# Designing a nanobody against an excisionase-family DNA binding protein

The target is a DNA binding domain-containing protein of the excisionase family, from Sulfitobacter delicatus.

Target sequence: MLSATEAADLLEITQQALDERRRAALILGVRVGEKWRYPALQFRNGRPLPRLDEVLAAHHGVNGWVILDSIMAKDTALGDRSILMLLEEEDDELLDRVIRELEDQFAP

Starting nanobody, numbered sequentially along the chain: QVQLQESGGGLVQAGGSLRLSCAASGNISGISFMGWYRQAPGKEREFVAGITRRNKIYADSVKGRFTISRDNAKNTVYLQMNSLKPEDTAVYYCAAYDRDLVILYWGQGTQVTVSS

A model of the two together, with the target as the first chain:
Amino acid sequence: MLSATEAADLLEITQQALDERRRAALILGVRVGEKWRYPALQFRNGRPLPRLDEVLAAHHGVNGWVILDSIMAKDTALGDRSILMLLEEEDDELLDRVIRELEDQFAP
Amino acid sequence: QVQLQESGGGLVQAGGSLRLSCAASGNISGISFMGWYRQAPGKEREFVAGITRRNKIYADSVKGRFTISRDNAKNTVYLQMNSLKPEDTAVYYCAAYDRDLVILYWGQGTQVTVSS
């Protein structure tokens, strides 16, 4: 877990810019006490994983811990891979299917 | 290289409605999100609403009153603001996120004033 300072430094943006992105579901943040923490696993080479924003948006703004659990959970329908692994592998076809399923699962 | 042009702001009485528009132009192929933030005098800029290709996101303070929509042919997003309150008074900024460049672009802002 990265602090807001660490995440902002990694992305080379201000903490205000980081907060703005988190609120728009462009970056995953989780609440620990009264502070925001940022899972480092969403970043590669100083950038968010490709298509992370689509996966986050599909959760419709639910609690960040629910999202973190959702993307890390291994699924037999995915060959015992997680959504996080699909993002890392850039498996676009399977990601498209999973994103549609997430939108249905988390629909308001 | 993305330009955002806002329109539709103005003065309205409490309970009234306004519709904001934001047109995007330039190198928009990487834009995955468009939305609205607002900043009242003496406050930090806060998120209002956003739209992706398939999803909409609202701040709790505007749910049920504001509706975001998109016209893909015009590369334009709209914010329909109903049941306006004096606390909605702010400069409203359009924002667009390019996920390939990891850049959040900003418009110039449009003033919305809600009188009691």

All structures and outcomes here come from computed models, not from measurements.

## CDR1 and the target's Ala24–Leu26 patch

Step 1. What happens when Gly30 to Ser and Phe33 to Trp are made together in the binder's CDR1?

Prediction: The pair stabilizes the complex, and this design becomes the parent sequence. Trp33 rests against target Ala24 and Leu26 as Phe33 did, and its larger ring may cover this nonpolar patch better. Binder Tyr97 also gains contact with target Asp53. Position 30 makes no lasting contact as Gly or Ser, though this step cannot separate the mutations.

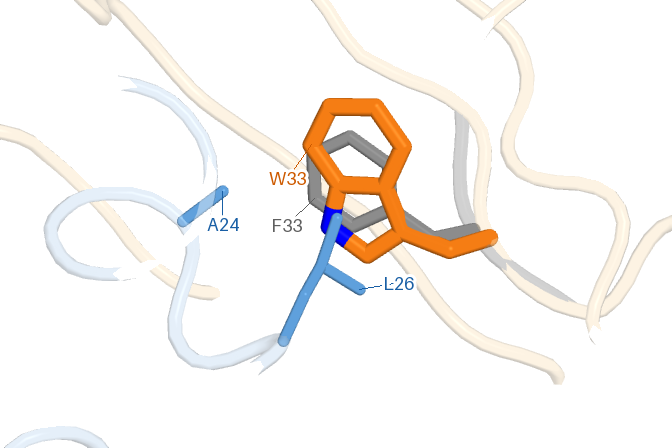
Phe33 to Trp beside target Ala24 and Leu26, with the old side chain gray, the new one orange and target residues blue. Here and below, any dashes link polar atoms that lie close in one sampled model; the text follows the consensus of the predictions, so the two can differ.

Step 2. How does the design fare with Ser32 to Met in CDR1 and Tyr97 to Asn in CDR3?

Prediction: The calculation strongly disfavors the pair, and the parent sequence stays. Ser32 was hydrogen-bonded to target Asp53, while Tyr97 lay against target Leu26 and Asp53. Met lacks the hydroxyl and Asn lacks the ring, but the mutant cannot be placed reliably, so either could be responsible.

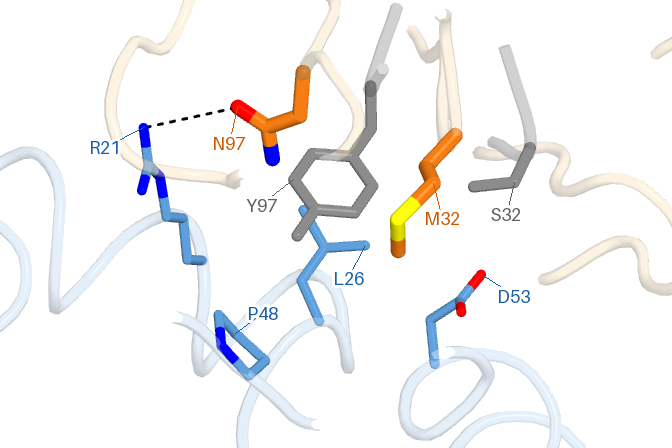
Ser32 to Met and Tyr97 to Asn, with target Arg21, Leu26, Pro48 and Asp53.

## CDR2 and CDR3 along the target's charged surface

Step 3. What does Asn55 to Arg do in CDR2?

Prediction: It greatly destabilizes the complex and is dropped. Asn55 sits against target Ala57, His60 and Glu103, hydrogen-bonding to the latter two. Arg55 leaves His60 and bonds instead to the target backbone at Glu103 and Phe106. A positive charge near a glutamate looks attractive, yet no salt bridge forms, and the site appears to suit a shorter polar group.

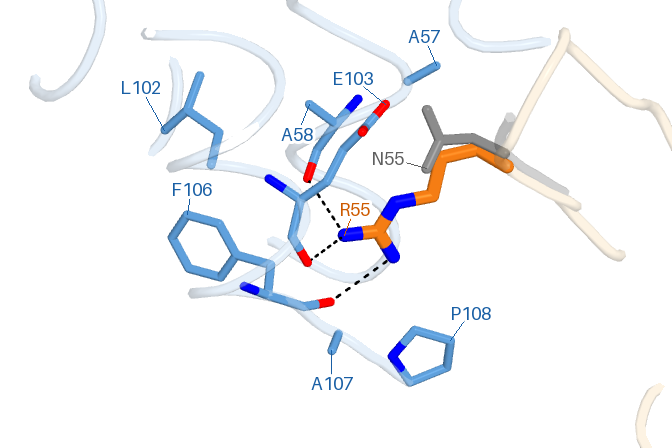
Asn55 to Arg, with target Ala57, Glu103 and Phe106 among the residues drawn.

Step 4. What follows from Trp33 to Ile in CDR1 with Arg99 to Ser in CDR3?

Prediction: This combination is heavily disfavored, with no dependable binding arrangement, and is discarded. It removes both the ring over target Ala24 and Leu26 and the salt bridges from Arg99 to target Asp53 and Glu54. Ending Arg99's possible repulsion with target Arg51 apparently does not compensate.

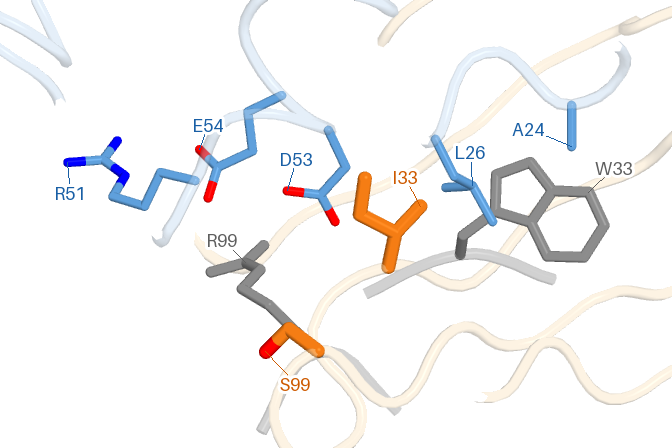
Trp33 to Ile and Arg99 to Ser, with target Ala24, Leu26, Arg51, Asp53 and Glu54.

Step 5. What is the effect of Arg54 to His in CDR2 plus Leu104 to Gly in CDR3?

Prediction: The complex is sharply destabilized, so the parent sequence stands. Arg54 lay along target Arg100, despite their like charges, and formed a salt bridge with target Glu103, which a shorter, mostly neutral His would struggle to keep. Leu104 only grazed target Arg21 and Leu26, but Gly could loosen the loop. The mutant's position is too uncertain to test either idea.

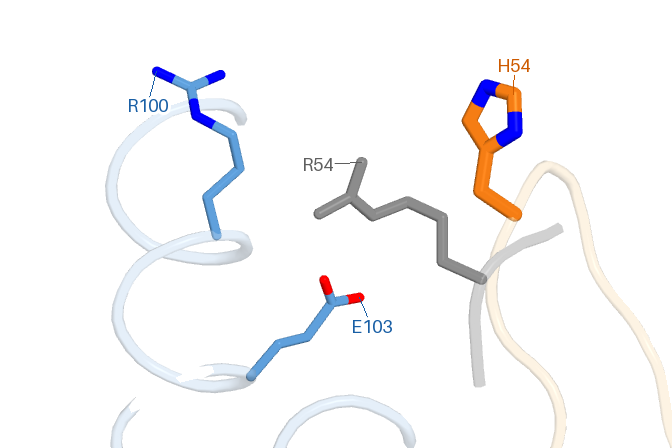
Arg54 to His, with target Arg100 and Glu103.

Step 6. How does the calculation treat Asn55 to Phe in CDR2 with Asp100 to Glu in CDR3?

Prediction: It strongly disfavors them and finds no trustworthy placement, so neither is kept. Phe cannot reproduce Asn55's side-chain hydrogen bonding at target His60 and Glu103. Asp100 bonded to target Arg47 through its backbone, which Glu could in principle preserve. That casts more suspicion on Phe55 without proving it responsible.

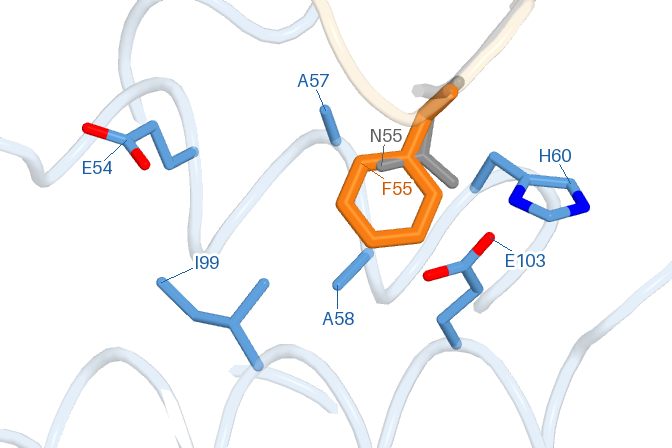
Asn55 to Phe, with target Ala57, His60 and Glu103 among the residues drawn.

Step 7. What comes of Lys56 to Thr in CDR2 and Val102 to Ala in CDR3?

Prediction: These mutations are favored and join the parent sequence. Position 56 just brushes target His60 before and after. Ala102 keeps the backbone hydrogen bond to target Arg21 and the contact with Arg47, but releases Pro48. Binder Leu104 settles onto target Leu26, while binder Trp106 leaves target Glu20. The smaller side chain may let CDR3 seat better, although Thr56 could also contribute.

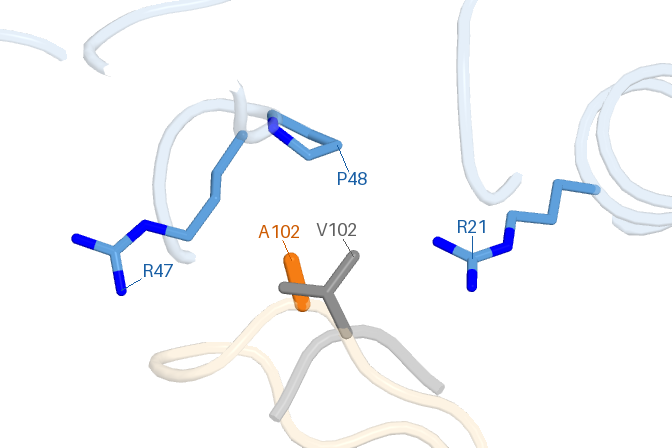
Val102 to Ala, with target Arg21, Arg47 and Pro48.

Step 8. How do Asn55 to Val in CDR2 and Leu101 to Phe in CDR3 affect the complex?

Prediction: They destabilize it greatly and are left behind. Val55 touches only target Ala57, giving up the hydrogen bonds to His60 and Glu103. Phe101 gains a backbone bond to target Arg47, which Leu101 scarcely reached, but binder Arg45 loses its salt bridge to target Glu20. Lost polar contacts are a plausible cause.

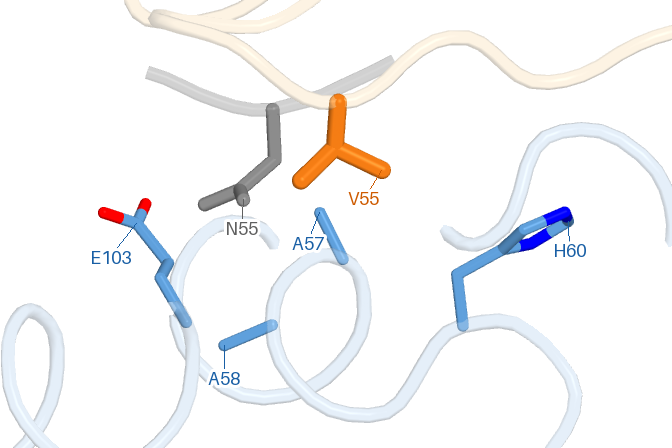
Asn55 to Val, with target Ala57, Ala58, His60 and Glu103.

Step 9. What happens with Arg54 to Lys alone in CDR2?

Prediction: The swap is disfavored, and Arg54 remains. Lys keeps the salt bridge to target Glu103 but no longer lies snugly against Arg100 and Glu103. In this parent sequence, charge alone seems unable to replace the broad, flat end of arginine.

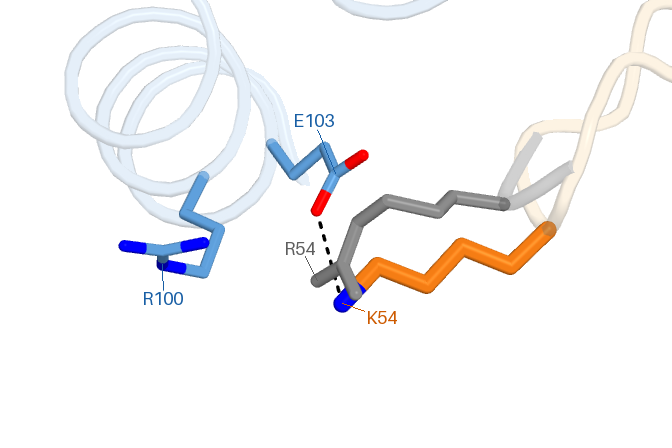
Arg54 to Lys, with target Arg100 and Glu103.

## The nonpolar patch and the helix around target Glu54

Step 10. What does Trp33 to Phe, the starting residue in CDR1, do on its own?

Prediction: It markedly destabilizes the complex, so Trp33 is retained. Both rings contact target Ala24 and Leu26. Elsewhere, binder Ala102 loses target Arg47 and binder Trp106 regains target Glu20. These shifts hardly explain so large a drop, but the isolated reversal suggests that Trp33 drove the gain in step 1.

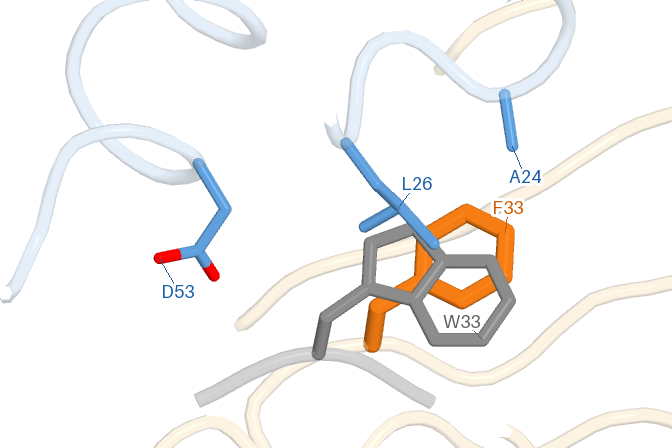
Trp33 to Phe, with target Ala24, Leu26 and Asp53.

Step 11. What is the outcome of Thr52 to Val in CDR2?

Prediction: The calculation favors it, making this the new parent sequence. Thr52 only skimmed target Asp53, Glu54 and Ala57. Val, similar in shape but with a methyl replacing the hydroxyl, presses against Glu54. Binder Arg53 now contacts target Glu54 and Ile99 and forms a salt bridge with Glu103, while binder Arg54 moves off target Arg100. The benefit may come from this resettling of the loop.

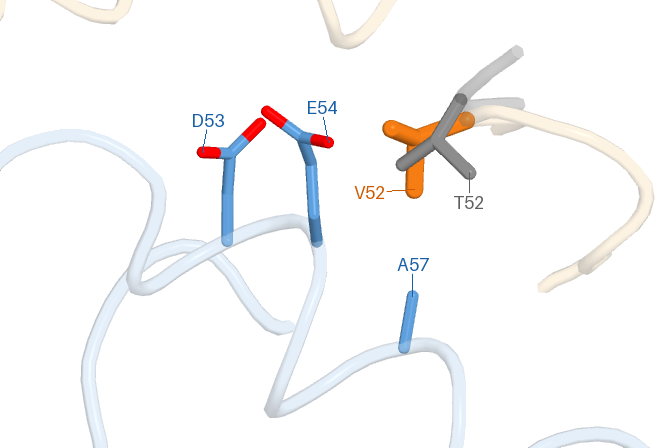
Thr52 to Val, with target Asp53, Glu54 and Ala57.

Step 12. How does the design respond to Trp33 to Leu in CDR1 with Val52 to Leu in CDR2?

Prediction: The complex is destabilized, and the parent sequence is unchanged. Leu33 keeps target Leu26 but loses Ala24, including a hydrogen bond that Trp33 now makes to its backbone. Leu52 spreads across target Asp53, Glu54 and Ala57, yet binder Arg54 loses its bridge to target Glu103 and binder Asn55 leaves target His60. The extra bulk may displace CDR2.

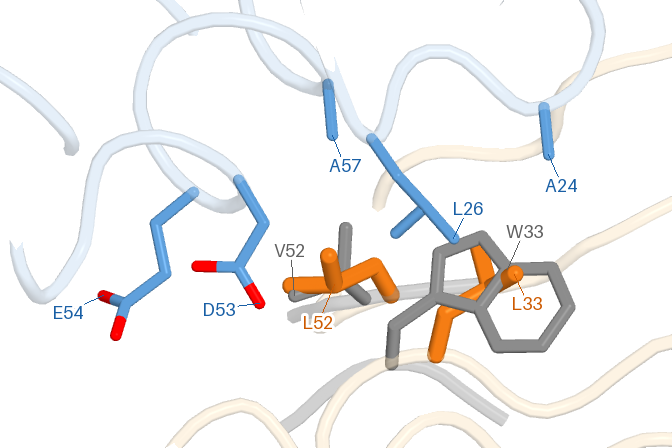
Trp33 to Leu and Val52 to Leu, with target Ala24, Leu26, Asp53, Glu54 and Ala57.

Step 13. What happens with Arg54 to Leu in CDR2?

Prediction: Stability is essentially unchanged, and the mutation is not adopted. Arg54 bridged to target Glu103 and Asp104, whereas Leu makes no persistent contact. This is surprising after step 9, but the parent sequence differs. With binder Arg53 now also pairing with target Glu103, position 54 may matter less.

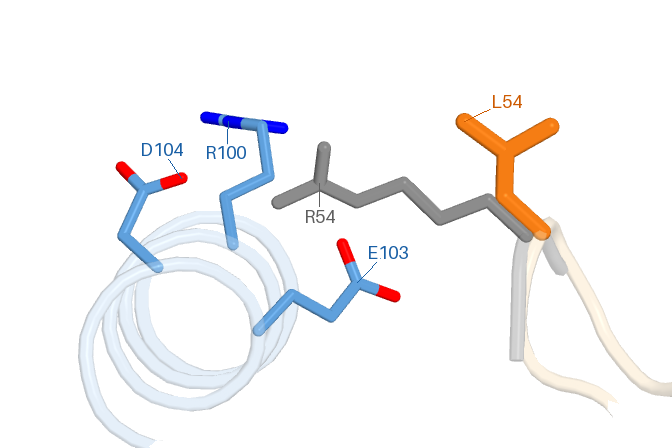
Arg54 to Leu, with target Arg100, Glu103 and Asp104.

## Contacts across the CDR loops

Step 14. What results from Ser32 to His in CDR1 and Ile103 to Gln in CDR3?

Prediction: The pair is neither favored nor disfavored, so the parent sequence stays. His32 gives up the hydrogen bond to target Asp53, but binder Arg99 gains a salt bridge there, perhaps compensating. Ile103 had no regular contact, and Gln103 only grazes target Arg21.

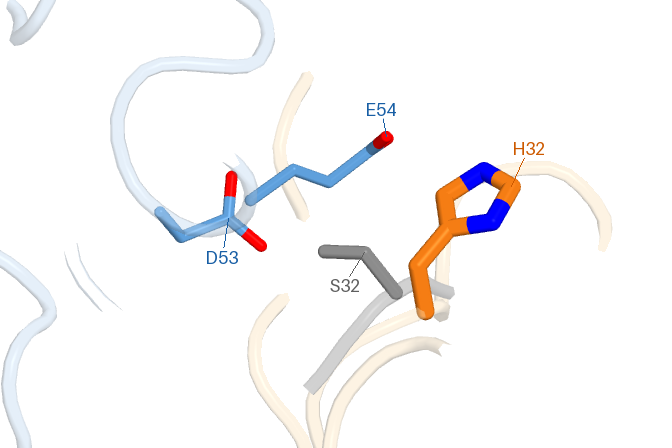
Ser32 to His, with target Asp53 and Glu54.

Step 15. How does Trp33 to Leu in CDR1 fare alongside Leu101 to Arg in CDR3?

Prediction: The complex is about as stable as before, and neither mutation is kept. Leu33 again holds target Leu26 without Ala24, and binder Asn55 loses target His60. Position 101 barely reaches target Arg47 either way. The contacts do not explain why Leu is tolerated here when Phe was so costly. The result points toward Leu52 as the problem in step 12, unless Arg101 is masking a loss.

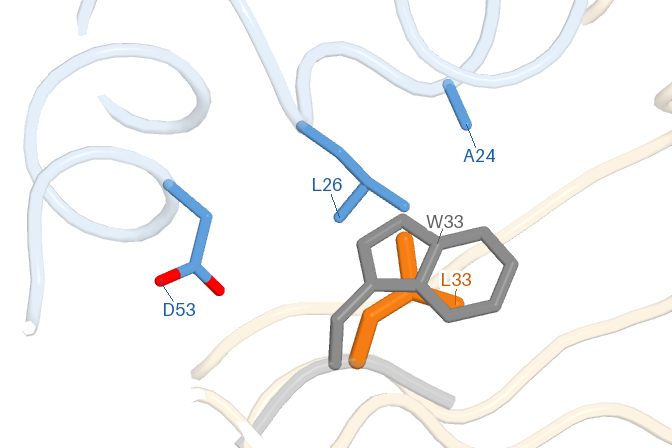
Trp33 to Leu, with target Ala24, Leu26 and Asp53.

Step 16. What do Asn55 to Lys in CDR2 and Ala102 to Ile in CDR3 do together?

Prediction: They are disfavored and set aside. Like Arg in step 3, Lys55 abandons target His60 and bonds to the target backbone at Glu103 and Phe106. Ile102 touches target Arg47 and Pro48 but loses the backbone bond to Arg21, and binder Leu104 lifts off target Leu26. Either larger side chain could be at fault.

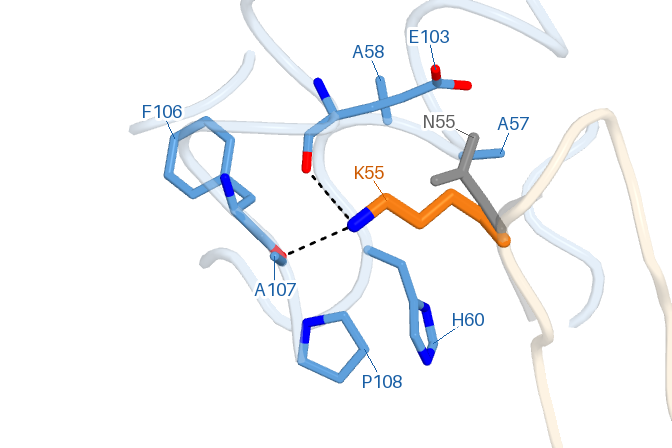
Asn55 to Lys, with target Ala57, His60, Glu103 and Phe106 among the residues drawn.

Step 17. What is the effect of Ile103 to Gln alone in CDR3?

Prediction: It makes no appreciable difference, and Ile103 stays. Neither side chain engages the target consistently, which probably explains the indifference to polarity.

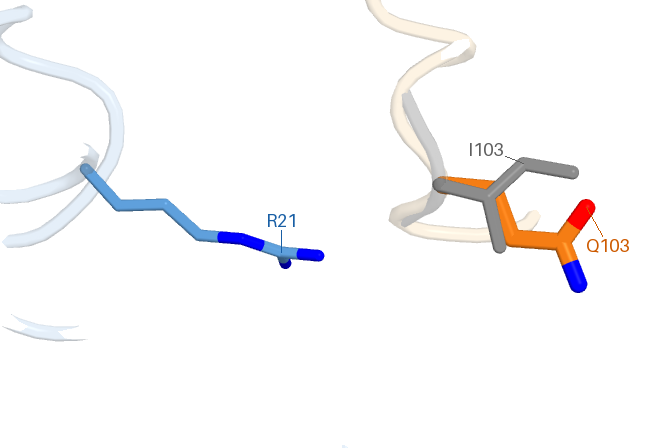
Ile103 to Gln, with target Arg21.

Step 18. How is Asn55 to Ser in CDR2 with Arg99 to Pro in CDR3 received?

Prediction: The calculation finds it roughly neutral, and the parent sequence is retained. Ser55 trades target His60 and Glu103 for a hydrogen bond to the backbone of Ala57, so a small polar residue seems able to find another partner. Pro99 only skirts the target, losing the bridge to Glu54 but also the like-charge approach to Arg51. These effects may cancel.

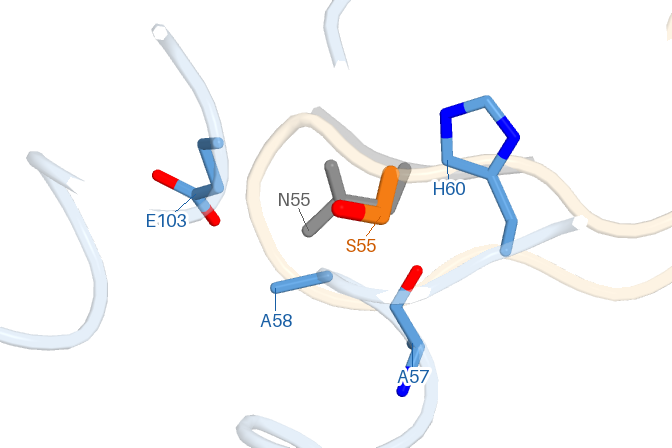
Asn55 to Ser, with target Ala57, Ala58, His60 and Glu103.

Step 19. What does Ser32 to His do alone in CDR1?

Prediction: Stability hardly moves, and Ser32 is kept. His32 loses the bond to target Asp53 and only brushes Glu54. As in step 14, binder Arg99 picks up Asp53, suggesting that this acid can accept either partner.

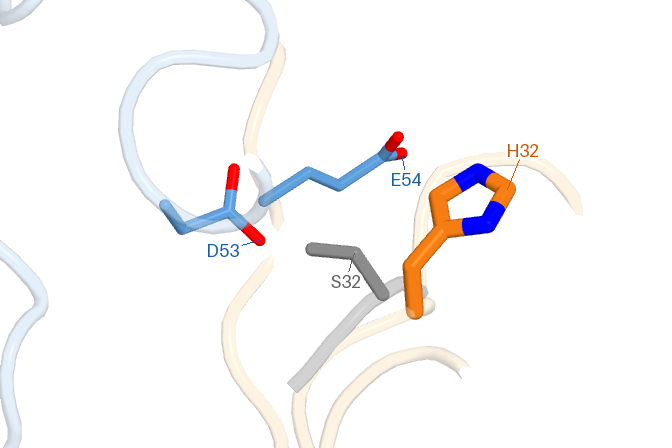
Ser32 to His, with target Asp53 and Glu54.

## What the target wants from a binder

The best design comes from step 11 and carries Gly30 to Ser, Phe33 to Trp, Thr52 to Val, Lys56 to Thr and Val102 to Ala. Its interface is modelled with confidence, and it is predicted to form a far more stable complex than the starting nanobody.

Its sequence: QVQLQESGGGLVQAGGSLRLSCAASGNISSISWMGWYRQAPGKEREFVAGIVRRNTIYADSVKGRFTISRDNAKNTVYLQMNSLKPEDTAVYYCAAYDRDLAILYWGQGTQVTVSS

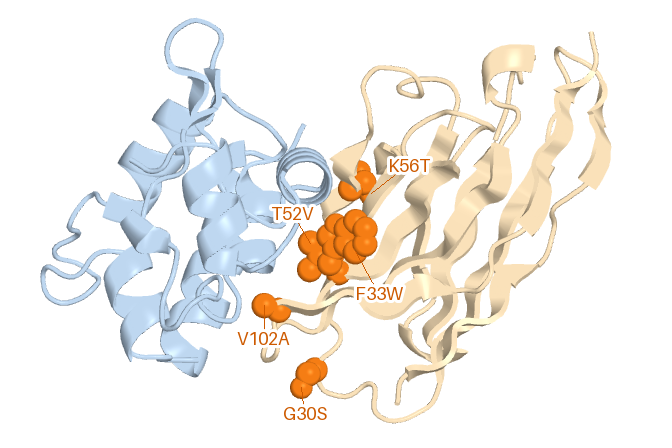
The whole final complex, with the target pale blue, the binder pale orange and side chains that differ from the start as orange spheres.

The predictions favor covering target Ala24 and Leu26 with binder Trp33, flanked by Tyr97 and Leu104. Phe at position 33 is strongly disfavored, although Leu is tolerated in one pairing. Framework residues Tyr37 and Phe47, never varied, extend the interface over target Glu20, Arg23 and Ala24.

In CDR2, the models prefer compact, nonpolar Val52 against target Glu54 and a short polar residue at binder position 55, either Asn or possibly Ser. Binder arginines 53, 54 and 99 meet the target's acids, though Arg54 and Arg99 each appear replaceable in the best design. In CDR3, small Ala102 goes with a backbone bond to target Arg21, while binder position 103 accepts Gln and CDR1 position 32 accepts His.

The calculations argue against long basic or hydrophobic side chains at binder position 55. From paired mutations only, they also caution against added bulk at positions 52 and 102 and against stripping down Tyr97 or Leu104.